Antibody variants against the Ferroplasma DNA polymerase beta subunit

An arginine on a helix of the Ferroplasma DNA polymerase beta subunit meets both chains of the starting antibody Fv. The rest of this target's site includes further helical residues, strands and charged loops. Every structure and every effect on binding described here is predicted by computation, not measured.

Target sequence: MQKKYSNSVPKIYKLDYKLIMDKLKEYANRCEAKGSVLTILIGSLAKKDYSPFSDADIVIINKTQKNIIDFLAPDMPIDIEPRLYTINEIYNMSKEKKRIVYEMVKNGIVLSGDKDLLDKIRELYYR

Starting design: VH: QVQLVQSGAEVKKPGASVKVSCKASGYTSTSYDIHWVRQAPGQGLEWMGYIRILSGRAKYNEKFKGKATMTSDTSASTAYMELSSLRSDDTAVYYCARGDPQDYALDYWGQGTTVTVSS VL: DIVMTQSPSTLSASVGDRVTITCKASQSIYSALAWYQQKPGKAPKLLISDASKLQSGVPSRFSGSGSGTEFTLTISSLQPDDFATYFCQQDFSKPYTFGQGTKLEIK

Predicted complex (target, then binder):
Amino acid sequence: MQKKYSNSVPKIYKLDYKLIMDKLKEYANRCEAKGSVLTILIGSLAKKDYSPFSDADIVIINKTQKNIIDFLAPDMPIDIEPRLYTINEIYNMSKEKKRIVYEMVKNGIVLSGDKDLLDKIRELYYR
Amino acid sequence: QVQLVQSGAEVKKPGASVKVSCKASGYTSTSYDIHWVRQAPGQGLEWMGYIRILSGRAKYNEKFKGKATMTSDTSASTAYMELSSLRSDDTAVYYCARGDPQDYALDYWGQGTTVTVSS
Amino acid sequence: DIVMTQSPSTLSASVGDRVTITCKASQSIYSALAWYQQKPGKAPKLLISDASKLQSGVPSRFSGSGSGTEFTLTISSLQPDDFATYFCQQDFSKPYTFGQGTKLEIK
């Protein structure tokens, strides 16, 4: 995103949010092409409690361990903070009721991937 | 054993800068965040922000943007915080603390670095 | 910013007493609340995360409860090592904010 984040908040939020969400879905499509099975937005953007300087916290679930460098996106109009987990890791985190899983199941916005996997994660978290 | 060891106390004049270090040992540093928390004399605790060691990216409490710069040297397992344009009300103890990206709680803390700013 | 308000600010108690410290959030933080203990000249120590999850190595006389906006830290039988200042912290929404602290003193 350009330096225009310092402009009027209501106008910037309305226009930039739709653009940002479209760009995040494009990012999620790149993750899916690399084998990611579920990509979920969490944090301030998901809670709609954001500022012009917010970044995008994105949980990215893969079948195998991945290198975070392959998921950085410096050209995006918003900073991407990727959080990579395997399916087994996220299942264990769900059983342990890790706080990041709560954010996924309570306030998360699915950008791409397997809704049945998210349903399983929610089931493990609340069990 | 998890340890965070911080650099020693600093005495500075207004307008100077200071860089505090936080060396981690006993765990895989790239699996955690390093948070910075300040405590002015006789005061409570104030969260300043964190750096995610894996990505090298920092997130700041808005109050400290432009005052604090958080960086890391992954090969040295060391996080840094630089405070610029020091004023007397920057006098505080500055702690580093390990944050679990999955649970967010600050489970291990450094011993603190006292920064004193006086003319 | 979410304001965290602790009460009381100072609490005098004797060894063996049961004490309770409360923490109120200015909006719901669900269970995203941690408790820290700090002794003079020392760094804070994490006691409890997620409102009630006791940390490894913390004595079982410490417990936490609450959700939403009201939380409590309870020490069931005070020991000499427990005289300290206690802080709550929300980690629901950035910036992560602390309560002002409760100083627990020997009566």
């Amino acid at each position: 995103m350009q330096k225009k984040y310092s402009n009027s908040v209501p106008k910037i939020y309305k226009l930039d949010y739709k653009l940002i969400m479209d760009k995040l879905k494009e990012y999620a499509n790149r993750c899916e092409a690399k084998g990611s099975v579920l990509t979920i937005l969490i944090g301030s953007l998901a809670k709609k409690d954001y500022s012009p300087f917010s970044d995008a916290d994105i949980v990215i679930i893969n079948k195998t361990q991945k290198n975070i460098i392959d998921f950085l996106a410096p050209d995006m109009p918003i900073d991407i903070e990727p959080r990579l987990y395997t399916i087994n890791e996220i299942y264990n985190m769900s059983k342990e009721k890790k706080r990041i899983v709560y954010e996924m199941v309570k306030n998360g916005i699915v950008l791409s991937g397997d809704k049945d996997l998210l349903d399983k994660i929610r089931e493990l978290y609340y069990r | 054993q998890v340890q965070l060891v911080q650099s020693g106390a600093e005495v500075k004049k207004p307008g100077a800068s200071v860089k505090v270090s936080c060396k981690a040992s006993g765990y895989t540093s790239t699996s955690y965040d390093i948070h910075w928390v300040r405590q002015a004399p006789g005061q409570g605790l104030e969260w300043m922000g964190y750096i995610r060691i894996l990505s090298g990216r920092a997130k700041y409490n808005e109050k400290f943007k432009g005052k604090a710069t958080m960086t890391s040297d992954t090969s040295a397992s060391t996080a840094y915080m630089e405070l610029s344009s020091l004023r007397s009300d920057d006098t505080a103890v500055y702690y580093c603390a390990r944050g679990d990206p999955q649970d967010y709680a600050l489970d291990y803390w450094g011993q603190g670095t006292t920064v004193t700013v006086s003319s | 910013d979410i304001v965290m308000t602790q009460s009381p600010s100072t609490l005098s108690a004797s060894v063996g007493d049961r004490v309770t410290i409360t923490c109120k959030a200015s909006q719901s933080i669900y269970s995203a609340l941690a408790w820290y203990q700090q002794k003079p000249g020392k760094a804070p120590k994490l006691l409890i995360s997620d409102a009630s999850k006791l940390q490894s190595g913390v004595p079982s006389r410490f417990s936490g409860s609450g959700s939403g906006t009201e939380f409590t830290l309870t020490i069931s039988s005070l020991q000499p090592d427990d005289f300290a200042t206690y802080f709550c912290q929300q980690d629901f929404s950035k910036p992560y904010t602390f309560g002002q602290g409760t100083k627990l003193e020997i009566k």

That arginine is target R99, with residues numbered sequentially along each chain and not by an antibody scheme. Each candidate makes one change to the working design, the best design up to that point, and is compared with it.

1. Is heavy-chain D103S predicted to make this binder stickier to the target? Result: No, far less sticky in the prediction. This CDR-H3 aspartate lies against target K98, forms a salt bridge with it, and hydrogen-bonds to the backbone of target R99. With serine, the binder cannot be placed reliably. Serine is shorter and uncharged, so it probably cannot maintain that arrangement.

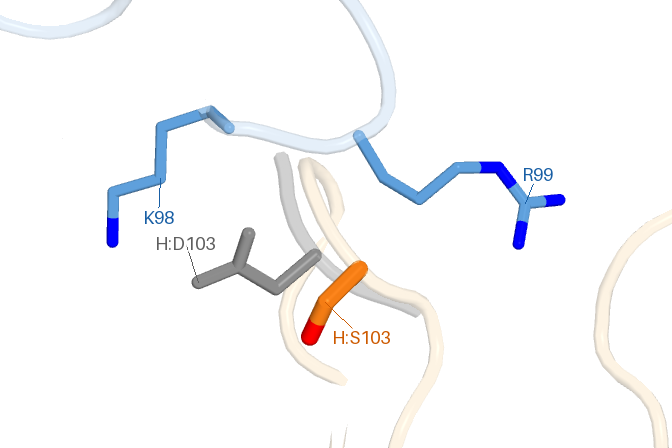
Heavy-chain D103S laid onto the earlier design's pose, with the old side chain gray, the new one orange, and target K98 and R99 blue. Only one of the repeated predictions is pictured each time, with dashes for its possible hydrogen bonds; the discussion ignores those that don't recur across predictions.

2. Is predicted binding diminished in the heavy-chain Q102D candidate? Result: Yes, predicted binding is greatly diminished. The CDR-H3 glutamine rests against target Y85, M93 and K98, while its backbone hydrogen-bonds to the backbone of target R99 and I100. Aspartate yields no dependable structure of the complex. A shorter, charged side chain may be poorly suited to these partly nonpolar surroundings.

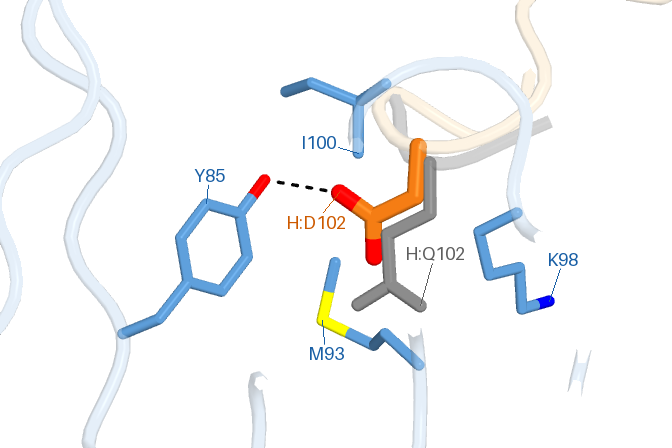
Heavy-chain Q102D with target Y85, M93, K98 and I100.

3. True or false: light-chain A32T would cost the binder some of its predicted binding. Result: True, and the computed loss is large. This CDR-L1 alanine only grazes target R99, yet with threonine the binder's position becomes uncertain. There may be too little room beside the arginine for a larger, branched side chain.

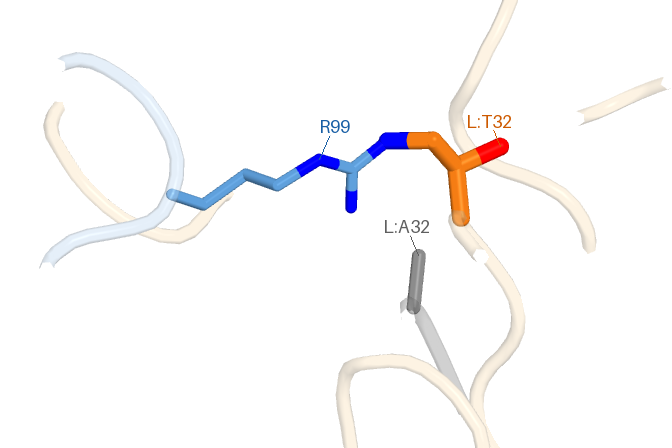
Light-chain A32T beside target R99.

4. True or false: compared with the working design, light-chain S31I changes predicted binding very little. Result: False; predicted binding improves. The CDR-L1 serine has no consistent contact with the target, whereas isoleucine just brushes target Y125. Elsewhere, heavy-chain R57 loses its salt bridge to target D79. Extra nonpolar surface near an aromatic ring may help, though so faint a contact hardly explains the gain. S31I joins the working design.

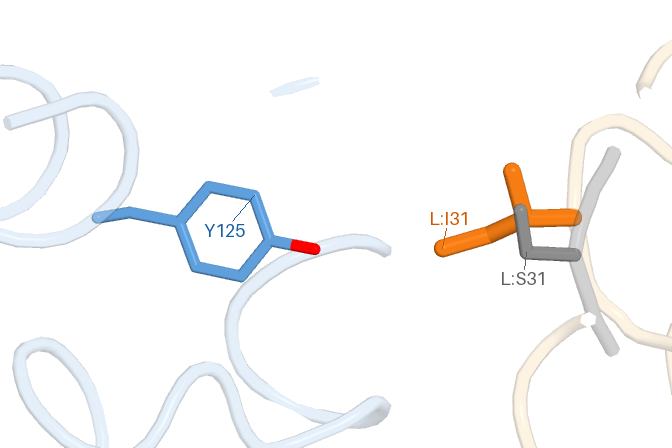
Light-chain S31I near target Y125.

5. Does heavy-chain Y104F leave modelled binding unchanged? Result: No, modelled binding goes up. The CDR-H3 tyrosine lies against target R99 and E103 and hydrogen-bonds to E103. Phenylalanine gives up that bond but keeps the packing, and light-chain Y30 gains contact with target K106. The ring seems to be what matters, and the hydroxyl's bond may not repay the cost of shedding water. Y104F is carried forward.

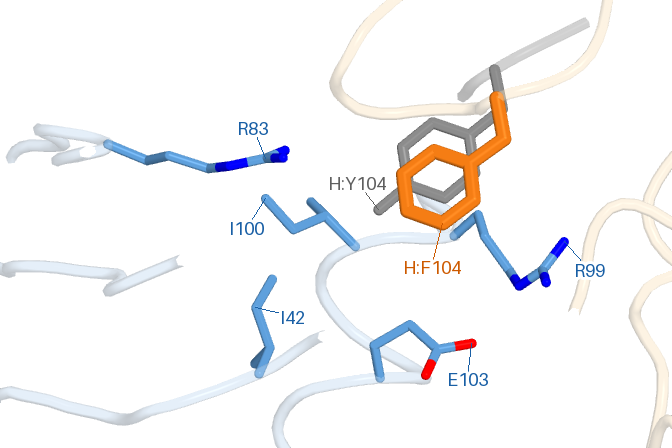
Heavy-chain Y104F among target residues including R83, R99, I100 and E103.

6. Is heavy-chain D103L expected to make this binder stickier? Result: No, it is expected to be much less sticky. Leucine branches at the same point as aspartate, but can supply neither the salt bridge to target K98 nor the hydrogen bond to the backbone of target R99. No trustworthy arrangement of the complex emerges. Together with the serine candidate, this suggests that the position depends on its carboxylate.

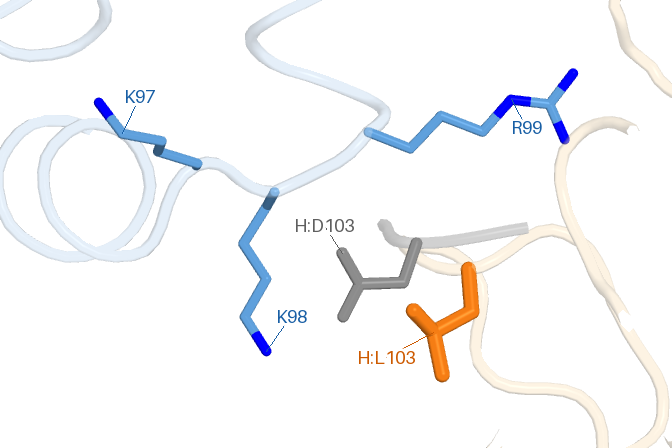
Heavy-chain D103L with target K97, K98 and R99.

7. Is computed binding diminished in the heavy-chain D107H candidate? Result: Yes, computed binding is diminished. Neither residue at this CDR-H3 position keeps contact with the target, but the binder shifts. Among the rearrangements, heavy-chain P101 moves its backbone hydrogen bond from target R83 to Y85, and heavy-chain Y50 gains a hydrogen bond to target D55. Target E81 loses its salt bridge with heavy-chain R57 and ends up near the like charge of heavy-chain D33. The original aspartate may act indirectly, by supporting the loop's shape.

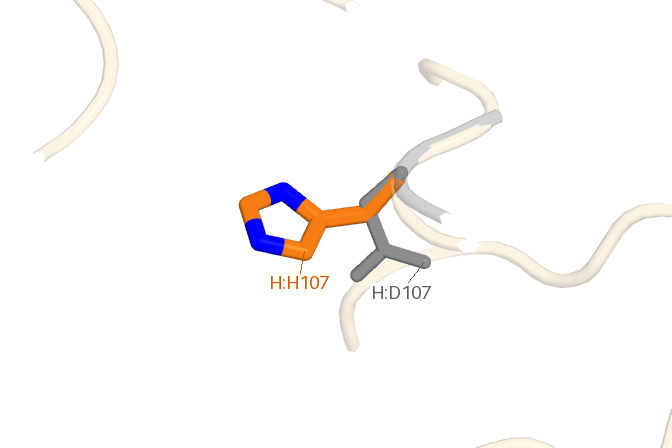
Heavy-chain D107H, with the old binder laid onto the new pose and no target residue close enough to draw.

8. True or false: heavy-chain K59Y would cost the binder some of its modelled binding. Result: True, some modelled binding is lost. The CDR-H2 lysine forms a salt bridge with target D55, while tyrosine touches target D55 and E81 without offering a positive charge. Heavy-chain R57 switches its salt bridge from target E81 to D79, and heavy-chain F104 loses contact with target E103. Heavy-chain L54 and E62 gain packing against target I68 and F53, respectively, but this apparently cannot replace charge pairing at the acidic patch.

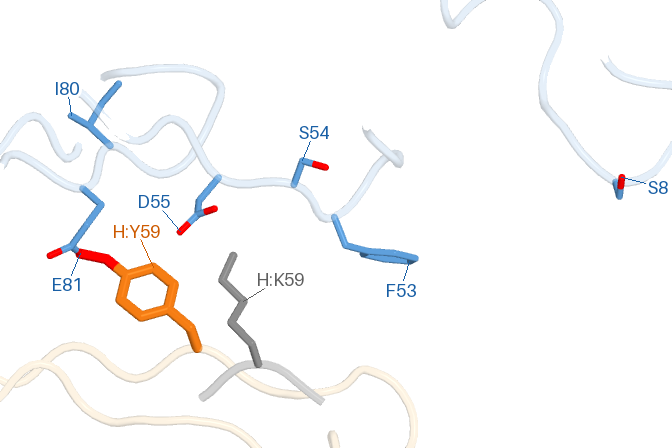
Heavy-chain K59Y with target residues including F53, D55 and E81.

9. True or false: compared with the working design, heavy-chain Q102V changes predicted binding very little. Result: False; predicted binding deteriorates sharply. Glutamine here fits among target Y85, M93, K98 and I100 while pairing its backbone with the target's. With valine, the model finds no convincing placement. Since aspartate also fares badly, glutamine's length and neutral amide may both matter, and valine's branch near the main chain could disturb the backbone pairing.

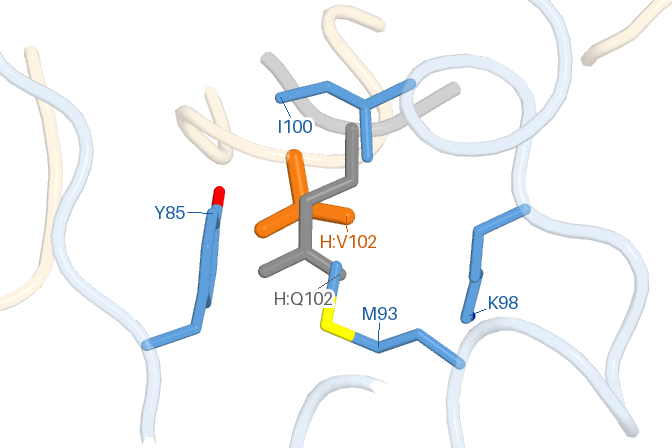
Heavy-chain Q102V with target Y85, M93, K98 and I100.

10. Does light-chain S93R leave predicted binding unchanged? Result: Yes, the prediction is about the same. The CDR-L3 serine hydrogen-bonds to D49 in a target loop, and arginine instead lies against that aspartate and forms a salt bridge. The cost of restraining and desolvating a long side chain may cancel the added attraction. The working design keeps serine.

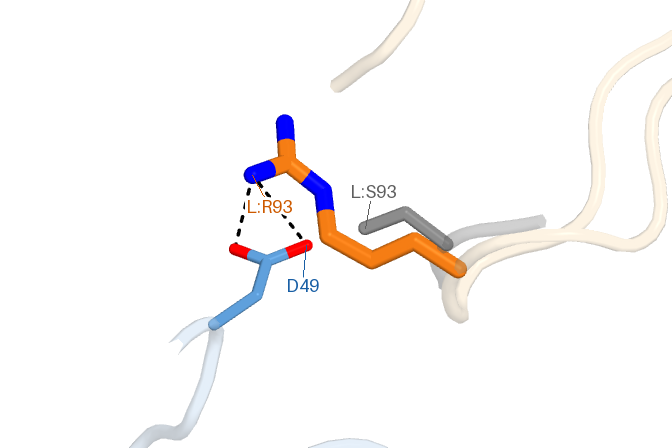
Light-chain S93R beside target D49.

11. Does heavy-chain R52N make this binder stickier in the model? Result: No, it is predicted to be less sticky. The CDR-H2 arginine forms a salt bridge with E81 on a target strand, despite sitting near the positive charge of target R83. Asparagine makes no lasting contact, the binder shifts, and heavy-chain E62 comes against target F53. The attraction to E81 appears to outweigh any repulsion from R83.

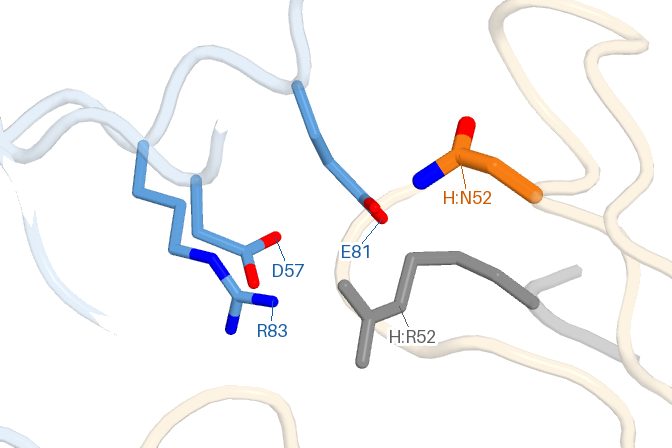
Heavy-chain R52N with target D57, E81 and R83.

12. Is predicted binding diminished in the light-chain K53Y candidate? Result: Yes, the predicted drop is large. In the working design, this CDR-L2 lysine donates a hydrogen bond to the backbone of target E96. Tyrosine leaves the binder without a reliable position on the target. A rigid ring may not fit where a slender, flexible side chain does, but the lysine's contact alone does not explain so large a drop.

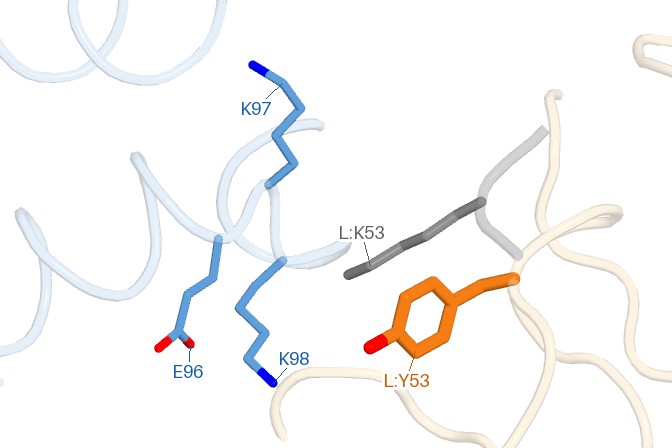
Light-chain K53Y with target E96, K97 and K98.

13. True or false: light-chain F92L would cost the binder some of its computed binding. Result: True, computed binding falls. The CDR-L3 phenylalanine rests against target K47 and hydrogen-bonds to it through its own backbone. Leucine keeps the packing but loses the bond. Also gone are the hydrogen bond from light-chain S93 to target D49 and the contact of heavy-chain F104 with target E103. The broad ring probably helps hold this region in position.

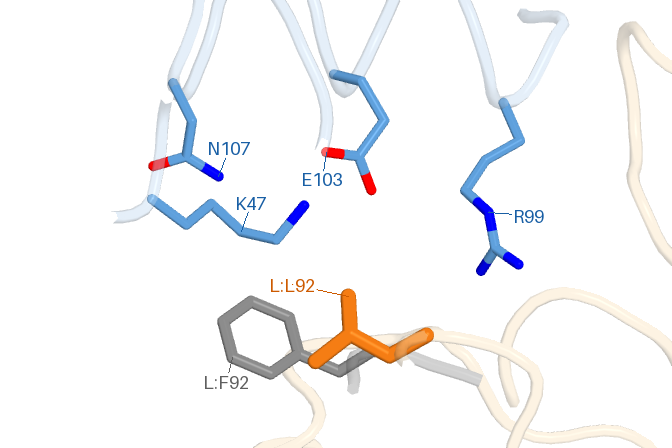
Light-chain F92L with target K47, R99, E103 and N107.

14. True or false: compared with the working design, light-chain S93G changes modelled binding very little. Result: False; modelled binding deteriorates. Glycine loses serine's hydrogen bond to target D49, offers nothing in its place, and may also loosen CDR-L3. Serine and arginine both engage that aspartate and perform about equally, which suggests that giving it a partner is what counts.

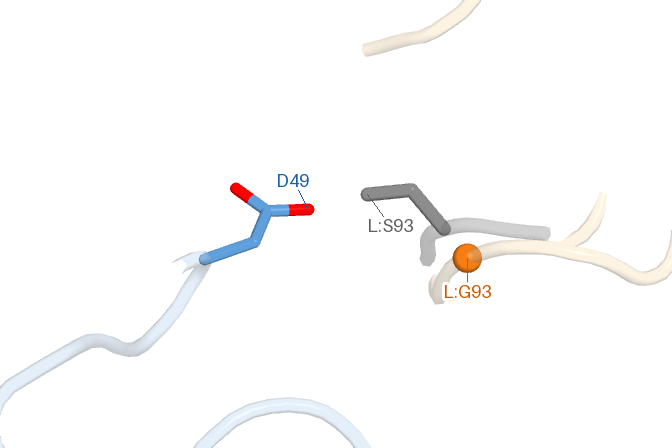
Light-chain S93G beside target D49.

15. Does light-chain Y30E leave predicted binding unchanged? Result: No, predicted binding goes up. The CDR-L1 tyrosine leans on target Y102 and K106. Glutamate still lies against K106 and now hydrogen-bonds to target Y102 and N107. Light-chain K53 also gains a hydrogen bond to the backbone of target K97, while light-chain D91 loses its backbone hydrogen bond to target R99. The new polar contacts seem to outweigh both that loss and the nearby negative charge of target E103. Y30E joins the working design.

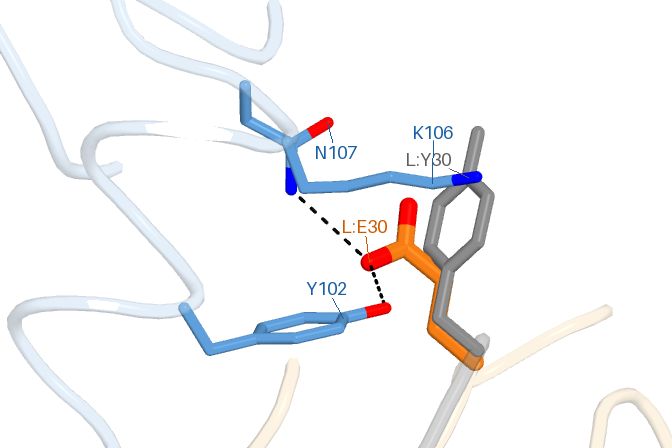
Light-chain Y30E with target Y102, K106 and N107.

16. Is heavy-chain R57K predicted to make this binder stickier? Result: No, about equally sticky in the prediction. The CDR-H2 arginine touches target D79, hydrogen-bonds to the backbone of target I80 and forms a salt bridge with target E81. Lysine pairs with target D55 instead. The acidic patch seems to offer a positive side chain alternative partners of similar value. The working design keeps arginine.

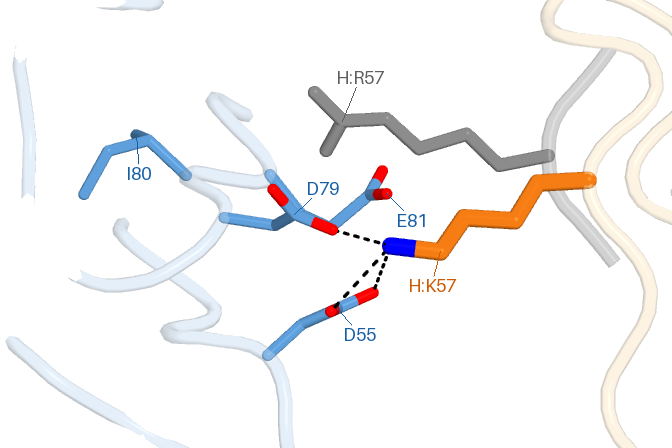
Heavy-chain R57K with target D55, D79, I80 and E81.

17. True or false: heavy-chain P101E would cost the binder some of its predicted binding. Result: False; predicted binding is retained at about the same level. Glutamate preserves this CDR-H3 position's backbone hydrogen bond to target R83 and adds a hydrogen bond to target Y85. Heavy-chain R52 and S55 gain contacts with target E81, and heavy-chain R57 gains a salt bridge to target D79, but heavy-chain D103 no longer packs against target K98. Gains and costs may balance, and proline stays.

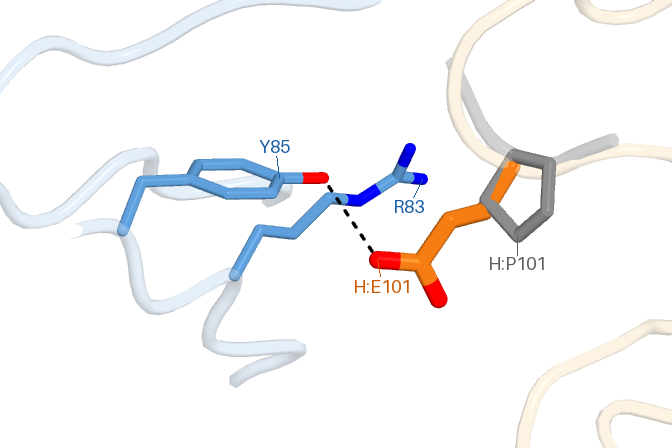
Heavy-chain P101E with target R83 and Y85.

The best design overall carries light-chain S31I, heavy-chain Y104F and light-chain Y30E. Its predicted binding is far better than the starting design's, and its interface is modelled with confidence.

Final design: VH: QVQLVQSGAEVKKPGASVKVSCKASGYTSTSYDIHWVRQAPGQGLEWMGYIRILSGRAKYNEKFKGKATMTSDTSASTAYMELSSLRSDDTAVYYCARGDPQDFALDYWGQGTTVTVSS VL: DIVMTQSPSTLSASVGDRVTITCKASQSIEIALAWYQQKPGKAPKLLISDASKLQSGVPSRFSGSGSGTEFTLTISSLQPDDFATYFCQQDFSKPYTFGQGTKLEIK

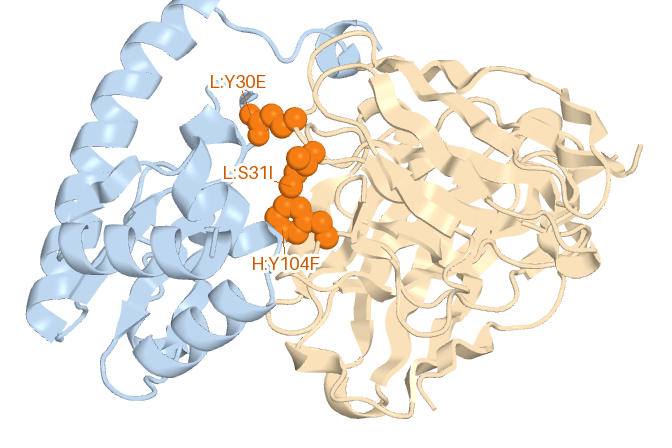
The whole final complex, with the target pale blue, the binder pale orange, and the side chains that differ from the start as orange spheres.

What does this target want from a binder? The predictions favor a CDR-H3 fitted closely to target K98, R99 and I100. That means glutamine at heavy-chain 102 for packing and backbone pairing, aspartate at 103 for target K98 and the R99 backbone, and phenylalanine in preference to tyrosine at 104. Heavy-chain 101 bonds through its backbone and accepts proline or glutamate. Facing the acidic patch of target D55, D79 and E81, the predictions favor long, positive side chains: heavy-chain R52, K59, and either arginine or lysine at 57.

On the light chain, they favor glutamate at 30 for target Y102 and N107, and isoleucine at 31, which rests against target Y102 in the final model. They also favor a small alanine at light-chain 32, lysine at 53 for the target backbone, phenylalanine at 92 against target K47, and serine or arginine at 93 for target D49. Light-chain D50 and D91 form salt bridges with target R99, though no candidate tests them.

The predictions weigh most heavily against shortening heavy-chain Q102, removing the carboxylate of heavy-chain D103, enlarging light-chain A32 to threonine, or placing tyrosine at light-chain 53. They also disfavor neutral replacements for heavy-chain R52 and K59, leucine at light-chain 92, glycine at light-chain 93, and histidine at heavy-chain 107, even though that last position has no consistent contact with the target.